The target was Immunity protein 8 from Bacillales.

Target sequence: MIKILSLIRDYEDWGEGEDDFVVQYELQIGLENSADYSNFSFDVISPKRLERSICDKDIEIGYGLMIMTDFNTKLVEHTVERLVRMSFGKDYDETVCQLSRYFRRRMDRDD

Starting antibody Fv, numbered sequentially along each chain: VH: QVQLVQSGAEVKKPGSSVKVSCKASGYTSTRNVKHWVRQAPGQGLEWMGWIHADYDKTQYNEKFKGRVTITADKSTSTAYMELSSLRSEDTAVYYCARRGNIFGYWGQGTTVTVSS VL: DIQMTQSPSSLSASVGDRVTITCKASQNKDSLLAWYQQKPGKAPKSLISSGFTLTSGVPSRFSGSGSGTDFTLTISSLQPEDFATYFCQQHYRQRWTFGQGTKVEIK

In silico complex, binder last:
């Protein structure tokens, strides 16, 4: 059975107000009784921070971004759970492929 | 597998400085925040600060601000914690740790003894 | 900042007992809670790194629960290797705050 093995934030950068943040998450998906797993990352970013990070000249594609105005841990967790459930394919590889549309696949392991 | 390997025990005199190292093996540590925590004999755990090597960012517990400096060497995946103006109450085991997606890892600890 | 109050400070229990350790945060913040086990002379070992998710290799007899300011670590059936000191740890905006610890001793 495919499960969320881990969902944690590693790096956070906060501005002066509650509306200025980027919070980096690491997500691990795998089979409960197997050594097989896949690592993903994504950023939860506020619109104010996103605007500043684009600066004067660059385009942001938005890959691996979750944009929210007020940071809410439970909402992030519930959203990830929903996206994982919606991405269930007929096997593990298909599920990972579907998840890669939302989350940046990480090939680095830190078992 | 990921390991955090710390430098060996040190005995220091009051007023001096100590610099403890923490090397990650089996994983590139520059992408993860490294925290420093200490534990005085018979006492609980006390957070000192953190570093993120790739973003070159640090934050310190205000209690230690001015005496603690946390740095990193990205080429060696090694973090350092330097504590200056040592006092006897700085006698403790110093740990590096990471809070990662796999499962938090702690170094083995480095005993620092400050005695006159 | 947020303070963590852990209770009890110590307890005595027998193998097979259900053990419950409580942590209370001084403020209700959007934060994460972790739990650690520490045996004498050893580094702390992560049990729960992200609220309720067990760290890899941690036996299923350990579980975490809670919301708001109140959090609980439960050991459903205490084993001989579980005699140790347990710490809760709050993570809020990259800052860590530890509870005082709970020593679990054999009765």
């Amino acid at each position: 059975m495919i499960k969320i093995l881990s969902l944690i934030r590693d790096y956070e950068d906060w501005g002066e107000g509650e509306d200025d943040f980027v919070v980096q998450y690491e997500l691990q998906i795998g089979l409960e009784n197997s050594a097989d797993y896949s690592n993903f990352s994504f950023d939860v970013i506020s619109p104010k921070r996103l605007e500043r990070s684009i600066c004067d000249k660059d385009i942001e594609i938005g890959y691996g971004l979750m944009i929210m105005t007020d940071f809410n841990t439970k909402l992030v967790e519930h959203t990830v759970e929903r996206l994982v459930r919606m991405s269930f394919g007929k096997d593990y590889d298909e599920t990972v492929c579907q998840l890669s549309r939302y989350f940046r696949r990480r090939m680095d392991r830190d078992d | 597998q990921v390991q955090l390997v710390q430098s060996g025990a040190e005995v220091k005199k009051p007023g001096s400085s100590v610099k403890v190292s923490c090397k990650a093996s089996g994983y590139t540590s520059t992408r993860n925040v490294k925290h420093w925590v200490r534990q005085a004999p018979g006492q609980g755990l006390e957070w000192m600060g953190w570093i993120h090597a790739d973003y070159d960012k640090t934050q310190y517990n205000e209690k230690f601000k001015g005496r603690v400096t946390i740095t990193a060497d990205k080429s060696t995946s090694t973090a350092y914690m330097e504590l200056s103006s040592l006092r006897s109450e700085d006698t403790a085991v110093y740990y590096c740790a990471r809070r990662g997606n796999i499962f938090g890892y702690w170094g083995q600890g480095t005993t620092v003894t400050v005695s006159s | 900042d947020i303070q963590m109050t852990q209770s009890p400070s110590s307890l005595s229990a027998s193998v097979g007992d259900r053990v419950t350790i409580t942590c209370k945060a001084s403020q209700n913040k959007d934060s994460l809670l972790a739990w650690y086990q520490q045996k004498p002379g050893k580094a702390p070992k992560s049990l729960i790194s992200s609220g309720f998710t067990l760290t890899s290799g941690v036996p299923s007899r350990f579980s975490g629960s809670g919301s708001g300011t109140d959090f609980t670590l439960t050991i459903s059936s205490l084993q001989p290797e579980d005699f140790a000191t347990y710490f809760c740890q709050q993570h809020y905006r990259q800052r860590w705050t530890f509870g005082q610890g709970t020593k679990v001793e054999i009765k």

All complexes were modelled, so structures and binding outcomes alike were predictions rather than measurements.

## Design 1

Heavy-chain Tyr55 in CDR-H2 was mutated to Arg. The tyrosine had rested against target Tyr11 and Gln24, hydrogen bonding to the latter.

Predicted affinity increased over the starting design, and the mutation was kept. Arginine preserved the Tyr11 packing and the Gln24 bond while adding a salt bridge to target Asp43. That charge pairing probably helped, although heavy-chain Lys57 lost its bridge to target Asp13.

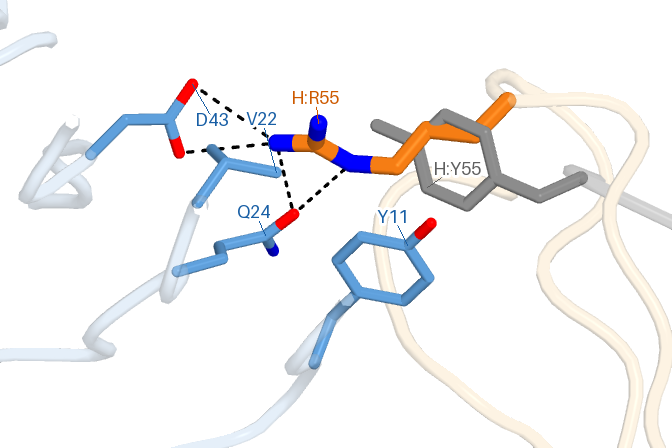
Heavy-chain Tyr55 to Arg, with the old side chain gray, the new one orange, and target Tyr11, Val22, Gln24 and Asp43 blue. The close-ups each come from a single predicted structure, whose polar contacts are dashed; the discussion ignores those that don't recur across predictions.

## Design 2

Heavy-chain Val33 to Ser (CDR-H1) was paired with light-chain Gln94 to Gly (CDR-L3). Both original residues had packed against target Tyr11; the valine also engaged Asp10, and the glutamine bonded to the Glu12 backbone.

Relative to the best design so far, the pair was predicted to be damaging and was dropped. The pose shifted, serine only grazed Asp10, and glycine bonded to Glu12 through its backbone. Lost packing around Asp10 and Tyr11 was a plausible cause.

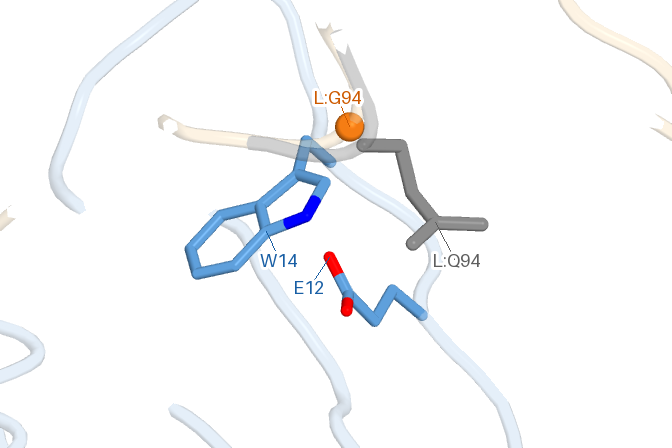
Light-chain Gln94 to Gly near target Glu12 and Trp14, with the old binder laid onto the new pose.

## Design 3

The mutations were heavy-chain Arg99 to Lys (CDR-H3) and light-chain Asp30 to Asn (CDR-L1). The arginine had lain against target Ile8 and bonded to the Arg9 backbone, while the aspartate bonded to target Arg9 and Thr73.

Predicted affinity decreased, and neither was kept. Both replacements made only glancing contact, suggesting that similar chemistry could not reproduce the original hydrogen-bond geometry.

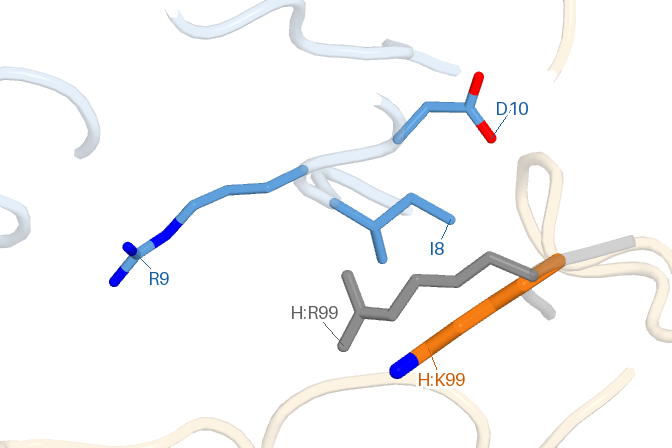
Heavy-chain Arg99 to Lys beside target Ile8, Arg9 and Asp10.

## Design 4

Heavy-chain Phe103, a CDR-H3 residue seated against target Tyr37 and Asp111, was mutated to Arg.

The change was predicted to be damaging, so phenylalanine stayed. Arginine merely brushed Asp111, apparently giving up aromatic packing without gaining a salt bridge.

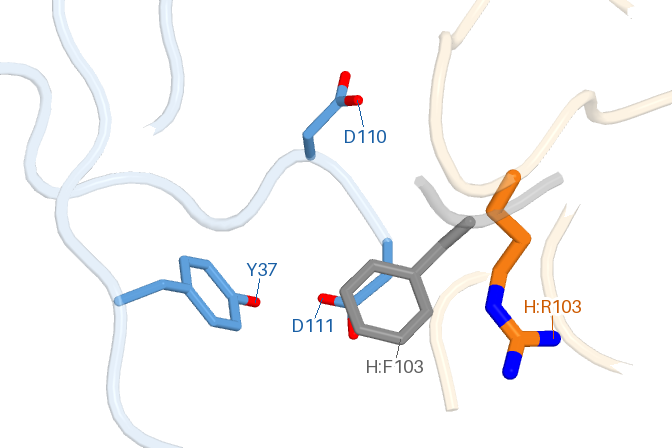
Heavy-chain Phe103 to Arg beside target Tyr37, Asp110 and Asp111.

## Design 5

Heavy-chain His52 to Ile (CDR-H2) accompanied heavy-chain Arg99 to Trp. The histidine had contacted target Tyr11 and bonded to Gln24; the arginine had engaged target Ile8 and Arg9.

Predicted affinity decreased sharply, and both were discarded. The complex could not be modelled reliably, leaving no new contacts to explain the result.

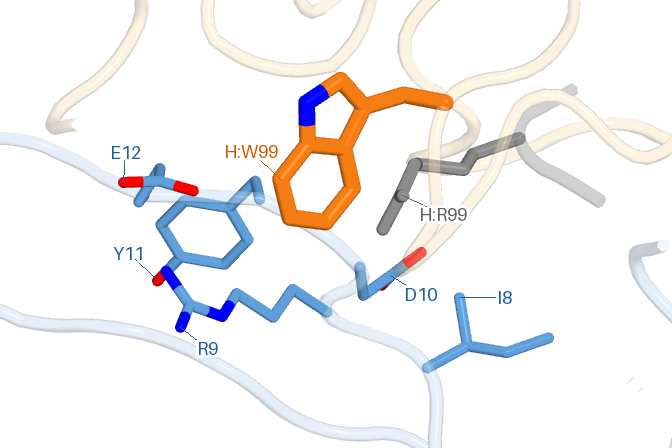
Heavy-chain Arg99 to Trp with target Ile8 through Glu12.

## Design 6

Heavy-chain Asn32 to Tyr (CDR-H1) was combined with light-chain Gln94 to Gly. The asparagine had hydrogen bonded to target Asp10 and Arg106, and the glutamine had contacted target Tyr11 and Glu12.

This combination was predicted to be advantageous and became the best design so far. Tyrosine lay against target Asp10 and Glu26, glycine made a backbone bond to Glu12, and heavy-chain Lys57 regained its bridge to target Asp13. The ring's broader surface may have outweighed the lost bonds, though neither mutation was tested alone.

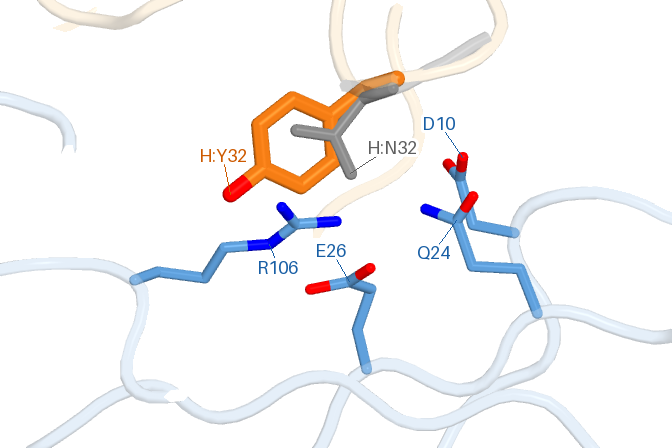
Heavy-chain Asn32 to Tyr among target Asp10, Gln24, Glu26 and Arg106.

## Design 7

This design carried heavy-chain Asn101 to Gln (CDR-H3) and light-chain Arg93 to Leu (CDR-L3). The asparagine had bonded to target Ser6. The arginine had touched target Trp14, bonded to the Gly15 backbone and formed a salt bridge with Glu18.

Predicted affinity decreased, and the pair was set aside. Glutamine spread across target Ser6, Ile8 and Glu26 through Gln28, whereas leucine retained only Trp14. Losing the arginine's polar interactions may have cost more than the added packing returned.

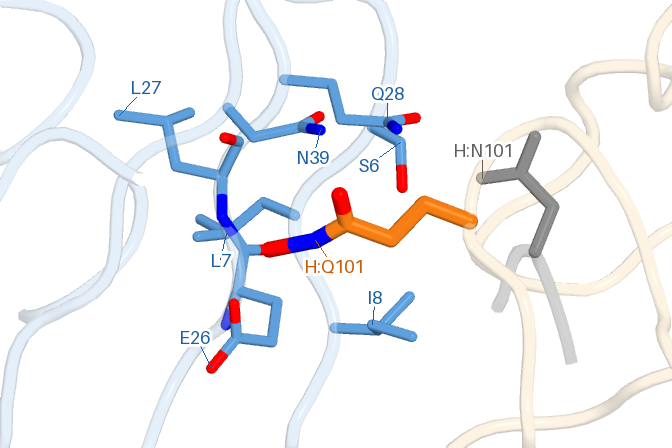
Heavy-chain Asn101 to Gln near target Ser6, Ile8, Glu26 and Gln28.

## Design 8

Heavy-chain Arg31 to Pro and Tyr32 to Ser altered neighboring CDR-H1 positions. The arginine had made a backbone bond to target Gln24 and leaned on Arg106 despite their like charges; the tyrosine had covered target Asp10 and Glu26.

Together they were predicted to be damaging and were not retained. Proline's backbone bonded to Arg106, but serine scarcely reached Asp10. Any relief of charge repulsion seemed insufficient to offset the lost packing.

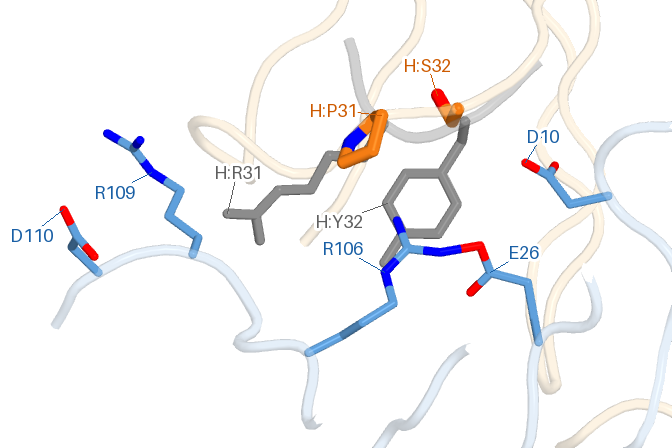
Heavy-chain Arg31 to Pro and Tyr32 to Ser near target Asp10, Glu26 and Arg106.

## Design 9

Heavy-chain Gly100 to His (CDR-H3) was made with light-chain Leu32 to Ala (CDR-L1). The originals had only skimmed target Ile8 and Glu77, respectively.

Predicted affinity increased, and both mutations were carried forward. Histidine likewise skimmed Ile8, and alanine had no stable contact, so neither directly explained the gain. An indirect adjustment was possible, since light-chain His91 gained a hydrogen bond to target Glu12 as light-chain Gly94 lost its own.

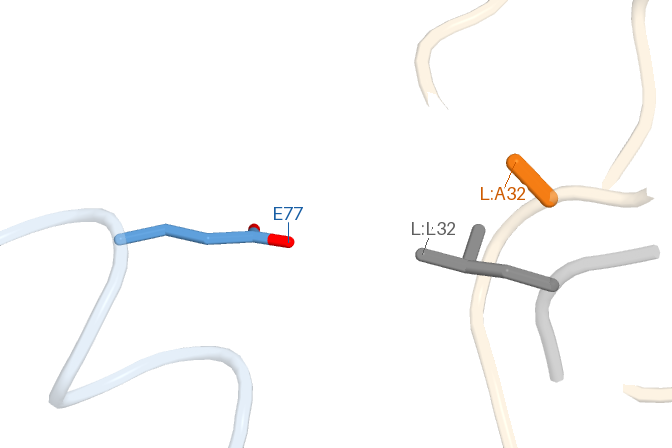
Light-chain Leu32 to Ala near target Glu77.

## Design 10

Heavy-chain Arg31 to Asn was joined by heavy-chain Asn101 to Glu. Arg31 had contacted target Gln24 and Arg106, while Asn101 by now bonded to target Gln28.

The pair was predicted to be severely damaging and was dropped. The new asparagine made only faint contacts, glutamate lay against target Ile8, and heavy-chain Ile102 lost its packing with target Leu5 and its bond to Gln28. A negative charge may have been poorly suited to this acidic face of the target.

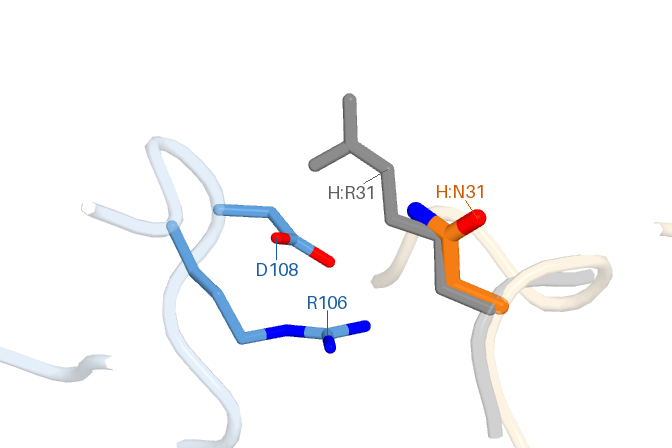
Heavy-chain Arg31 to Asn beside target Arg106 and Asp108.

## Design 11

Light-chain Ala32 to Leu and Leu33 to Phe changed CDR-L1 residues that had no consistent target contact.

Predicted affinity decreased, leaving the best design so far unchanged. The restored leucine met target Arg9, phenylalanine made no lasting contact, and heavy-chain Val2 and Tyr105 lost interactions with target Asp110. Added bulk may have altered how the antibody sat.

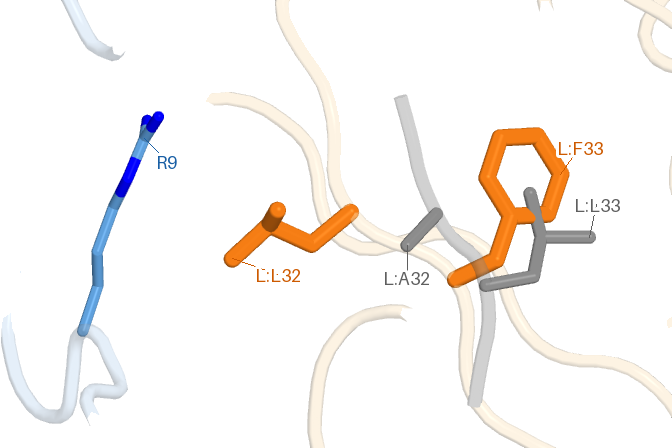
Light-chain Ala32 to Leu and Leu33 to Phe near target Arg9, with the old binder laid onto the new pose.

## Design 12

Light-chain Ala32 to Leu was next paired with light-chain His91 to Leu (CDR-L3). The alanine had lacked a steady partner, and the histidine had bonded to target Glu12.

These mutations were predicted to be damaging and were discarded. Leu32 rested against target Arg9, while Leu91 only grazed Arg9 and Glu12. Its nonpolar side chain could not replace the histidine's hydrogen bond, which likely contributed.

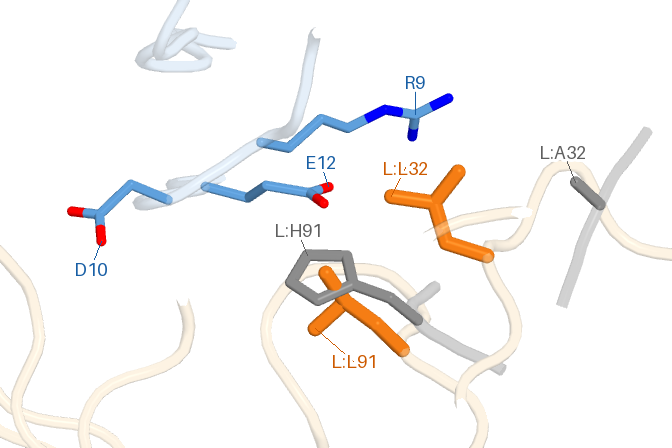
Light-chain His91 to Leu and Ala32 to Leu near target Arg9, Asp10 and Glu12.

## Design 13

Heavy-chain Tyr32, which had covered target Asp10 and Glu26, was mutated to Thr.

A large decrease in predicted affinity followed, so tyrosine stayed. Threonine made marginal contact with target Asp10 and Arg106. This isolated change supported the reading of Designs 6 and 8, that a large ring filled space beyond the reach of short polar side chains.

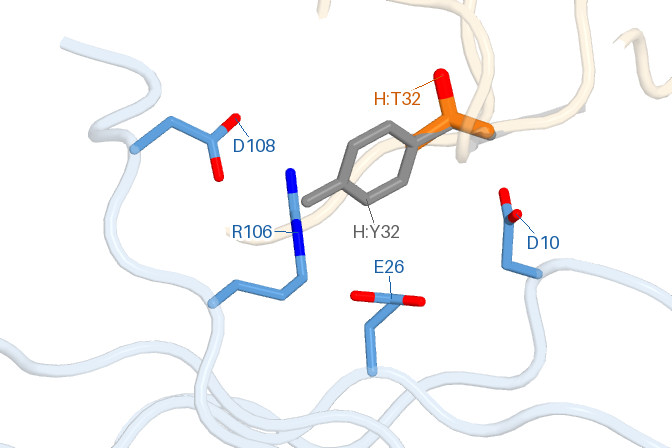
Heavy-chain Tyr32 to Thr among target Asp10, Glu26, Arg106 and Asp108.

## Design 14

Heavy-chain Asn101 to Glu was combined with light-chain Ala32 to Leu. The asparagine had bonded to target Gln28; the alanine had no regular contact.

Predicted affinity decreased steeply, and neither was kept. Glutamate touched target Ile8 and made a backbone bond with Arg9, which leucine just brushed. As in Design 10, heavy-chain Ile102 lost interactions with target Leu5 and Gln28, suggesting, without isolating the cause, that glutamate disturbed CDR-H3.

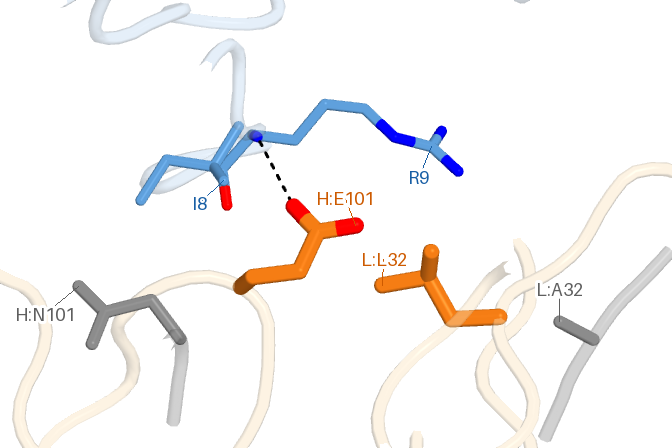
Heavy-chain Asn101 to Glu and light-chain Ala32 to Leu near target Ile8 and Arg9, with the old binder laid onto the new pose.

## Design 15

Heavy-chain Lys57 to Arg (CDR-H2) accompanied light-chain Leu33 to Phe. The lysine had lain against target Tyr11 and bridged to Asp13, while the leucine had no steady contact.

The combination was predicted to be strongly damaging and was dropped. Arginine kept the lysine's interactions and phenylalanine gained none, so local contacts offered no explanation. The cost may have been indirect, as heavy-chain Ile102 lost its bond to target Gln28 and heavy-chain Phe103 its packing with target Tyr37.

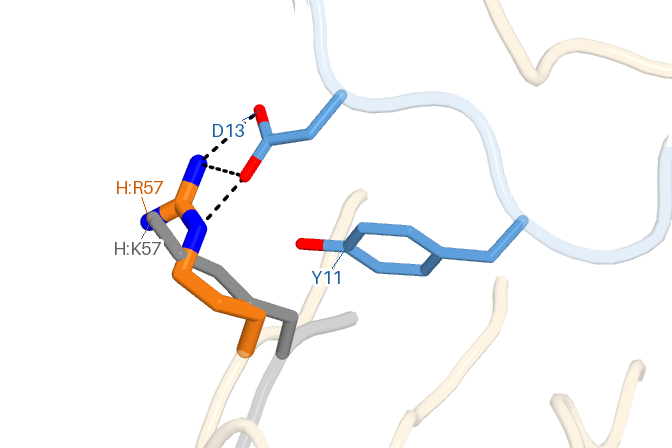
Heavy-chain Lys57 to Arg beside target Tyr11 and Asp13.

## Design 16

Heavy-chain Arg31 to Asn and Lys57 to Arg were made together. Arg31 had engaged target Gln24 and Arg106, and Lys57 target Tyr11 and Asp13.

Predicted affinity decreased, and both were discarded. Asparagine bonded to Arg106, and the new arginine preserved the lysine's contacts. However, heavy-chain Tyr32 lost packing with target Asp10, and heavy-chain Ile102 with target Leu5, possibly outweighing the new bonds.

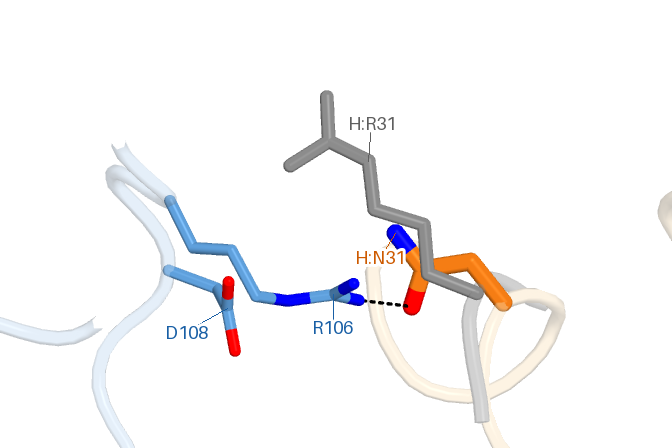
Heavy-chain Arg31 to Asn near target Arg106 and Asp108.

## What the predictions favored

Design 9 was the best overall, with a large increase in predicted affinity over the start. It carried heavy-chain Asn32 to Tyr, Tyr55 to Arg and Gly100 to His, plus light-chain Leu32 to Ala and Gln94 to Gly.

Final sequence: VH: QVQLVQSGAEVKKPGSSVKVSCKASGYTSTRYVKHWVRQAPGQGLEWMGWIHADRDKTQYNEKFKGRVTITADKSTSTAYMELSSLRSEDTAVYYCARRHNIFGYWGQGTTVTVSS VL: DIQMTQSPSSLSASVGDRVTITCKASQNKDSALAWYQQKPGKAPKSLISSGFTLTSGVPSRFSGSGSGTDFTLTISSLQPEDFATYFCQQHYRGRWTFGQGTKVEIK

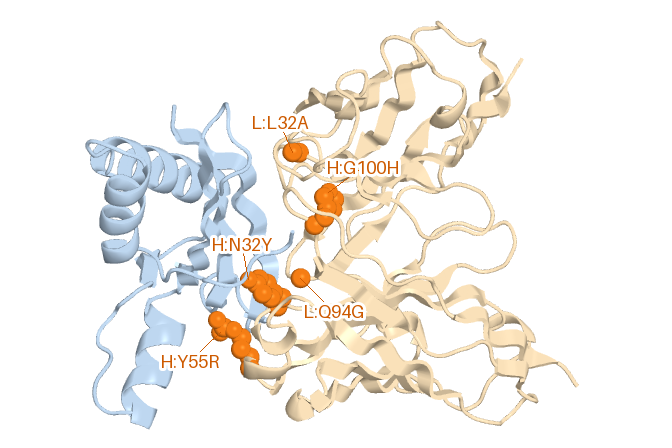
The final complex, with the target pale blue, the binder pale orange and the mutated side chains as orange spheres.

The predictions most clearly favored aromatic rings at heavy-chain 32, over target Asp10 and Glu26, and at heavy-chain 103, against target Tyr37, along with arginine at heavy-chain 55 to reach target Asp43. In the favored model, heavy-chain Val33, Trp50, His52, Arg55 and Lys57 surrounded target Tyr11, while heavy-chain Arg98 and Tyr105 held target Asp110.

Paired mutations gave less certain support for arginine at heavy-chain 31 and 99, asparagine at heavy-chain 101, polar light-chain Asp30, His91 and Arg93, and a small residue at light-chain 32. The predictions disfavored short side chains at heavy-chain 32, as well as designs containing glutamate at heavy-chain 101, arginine at heavy-chain 57 or extra bulk at light-chain 32 and 33.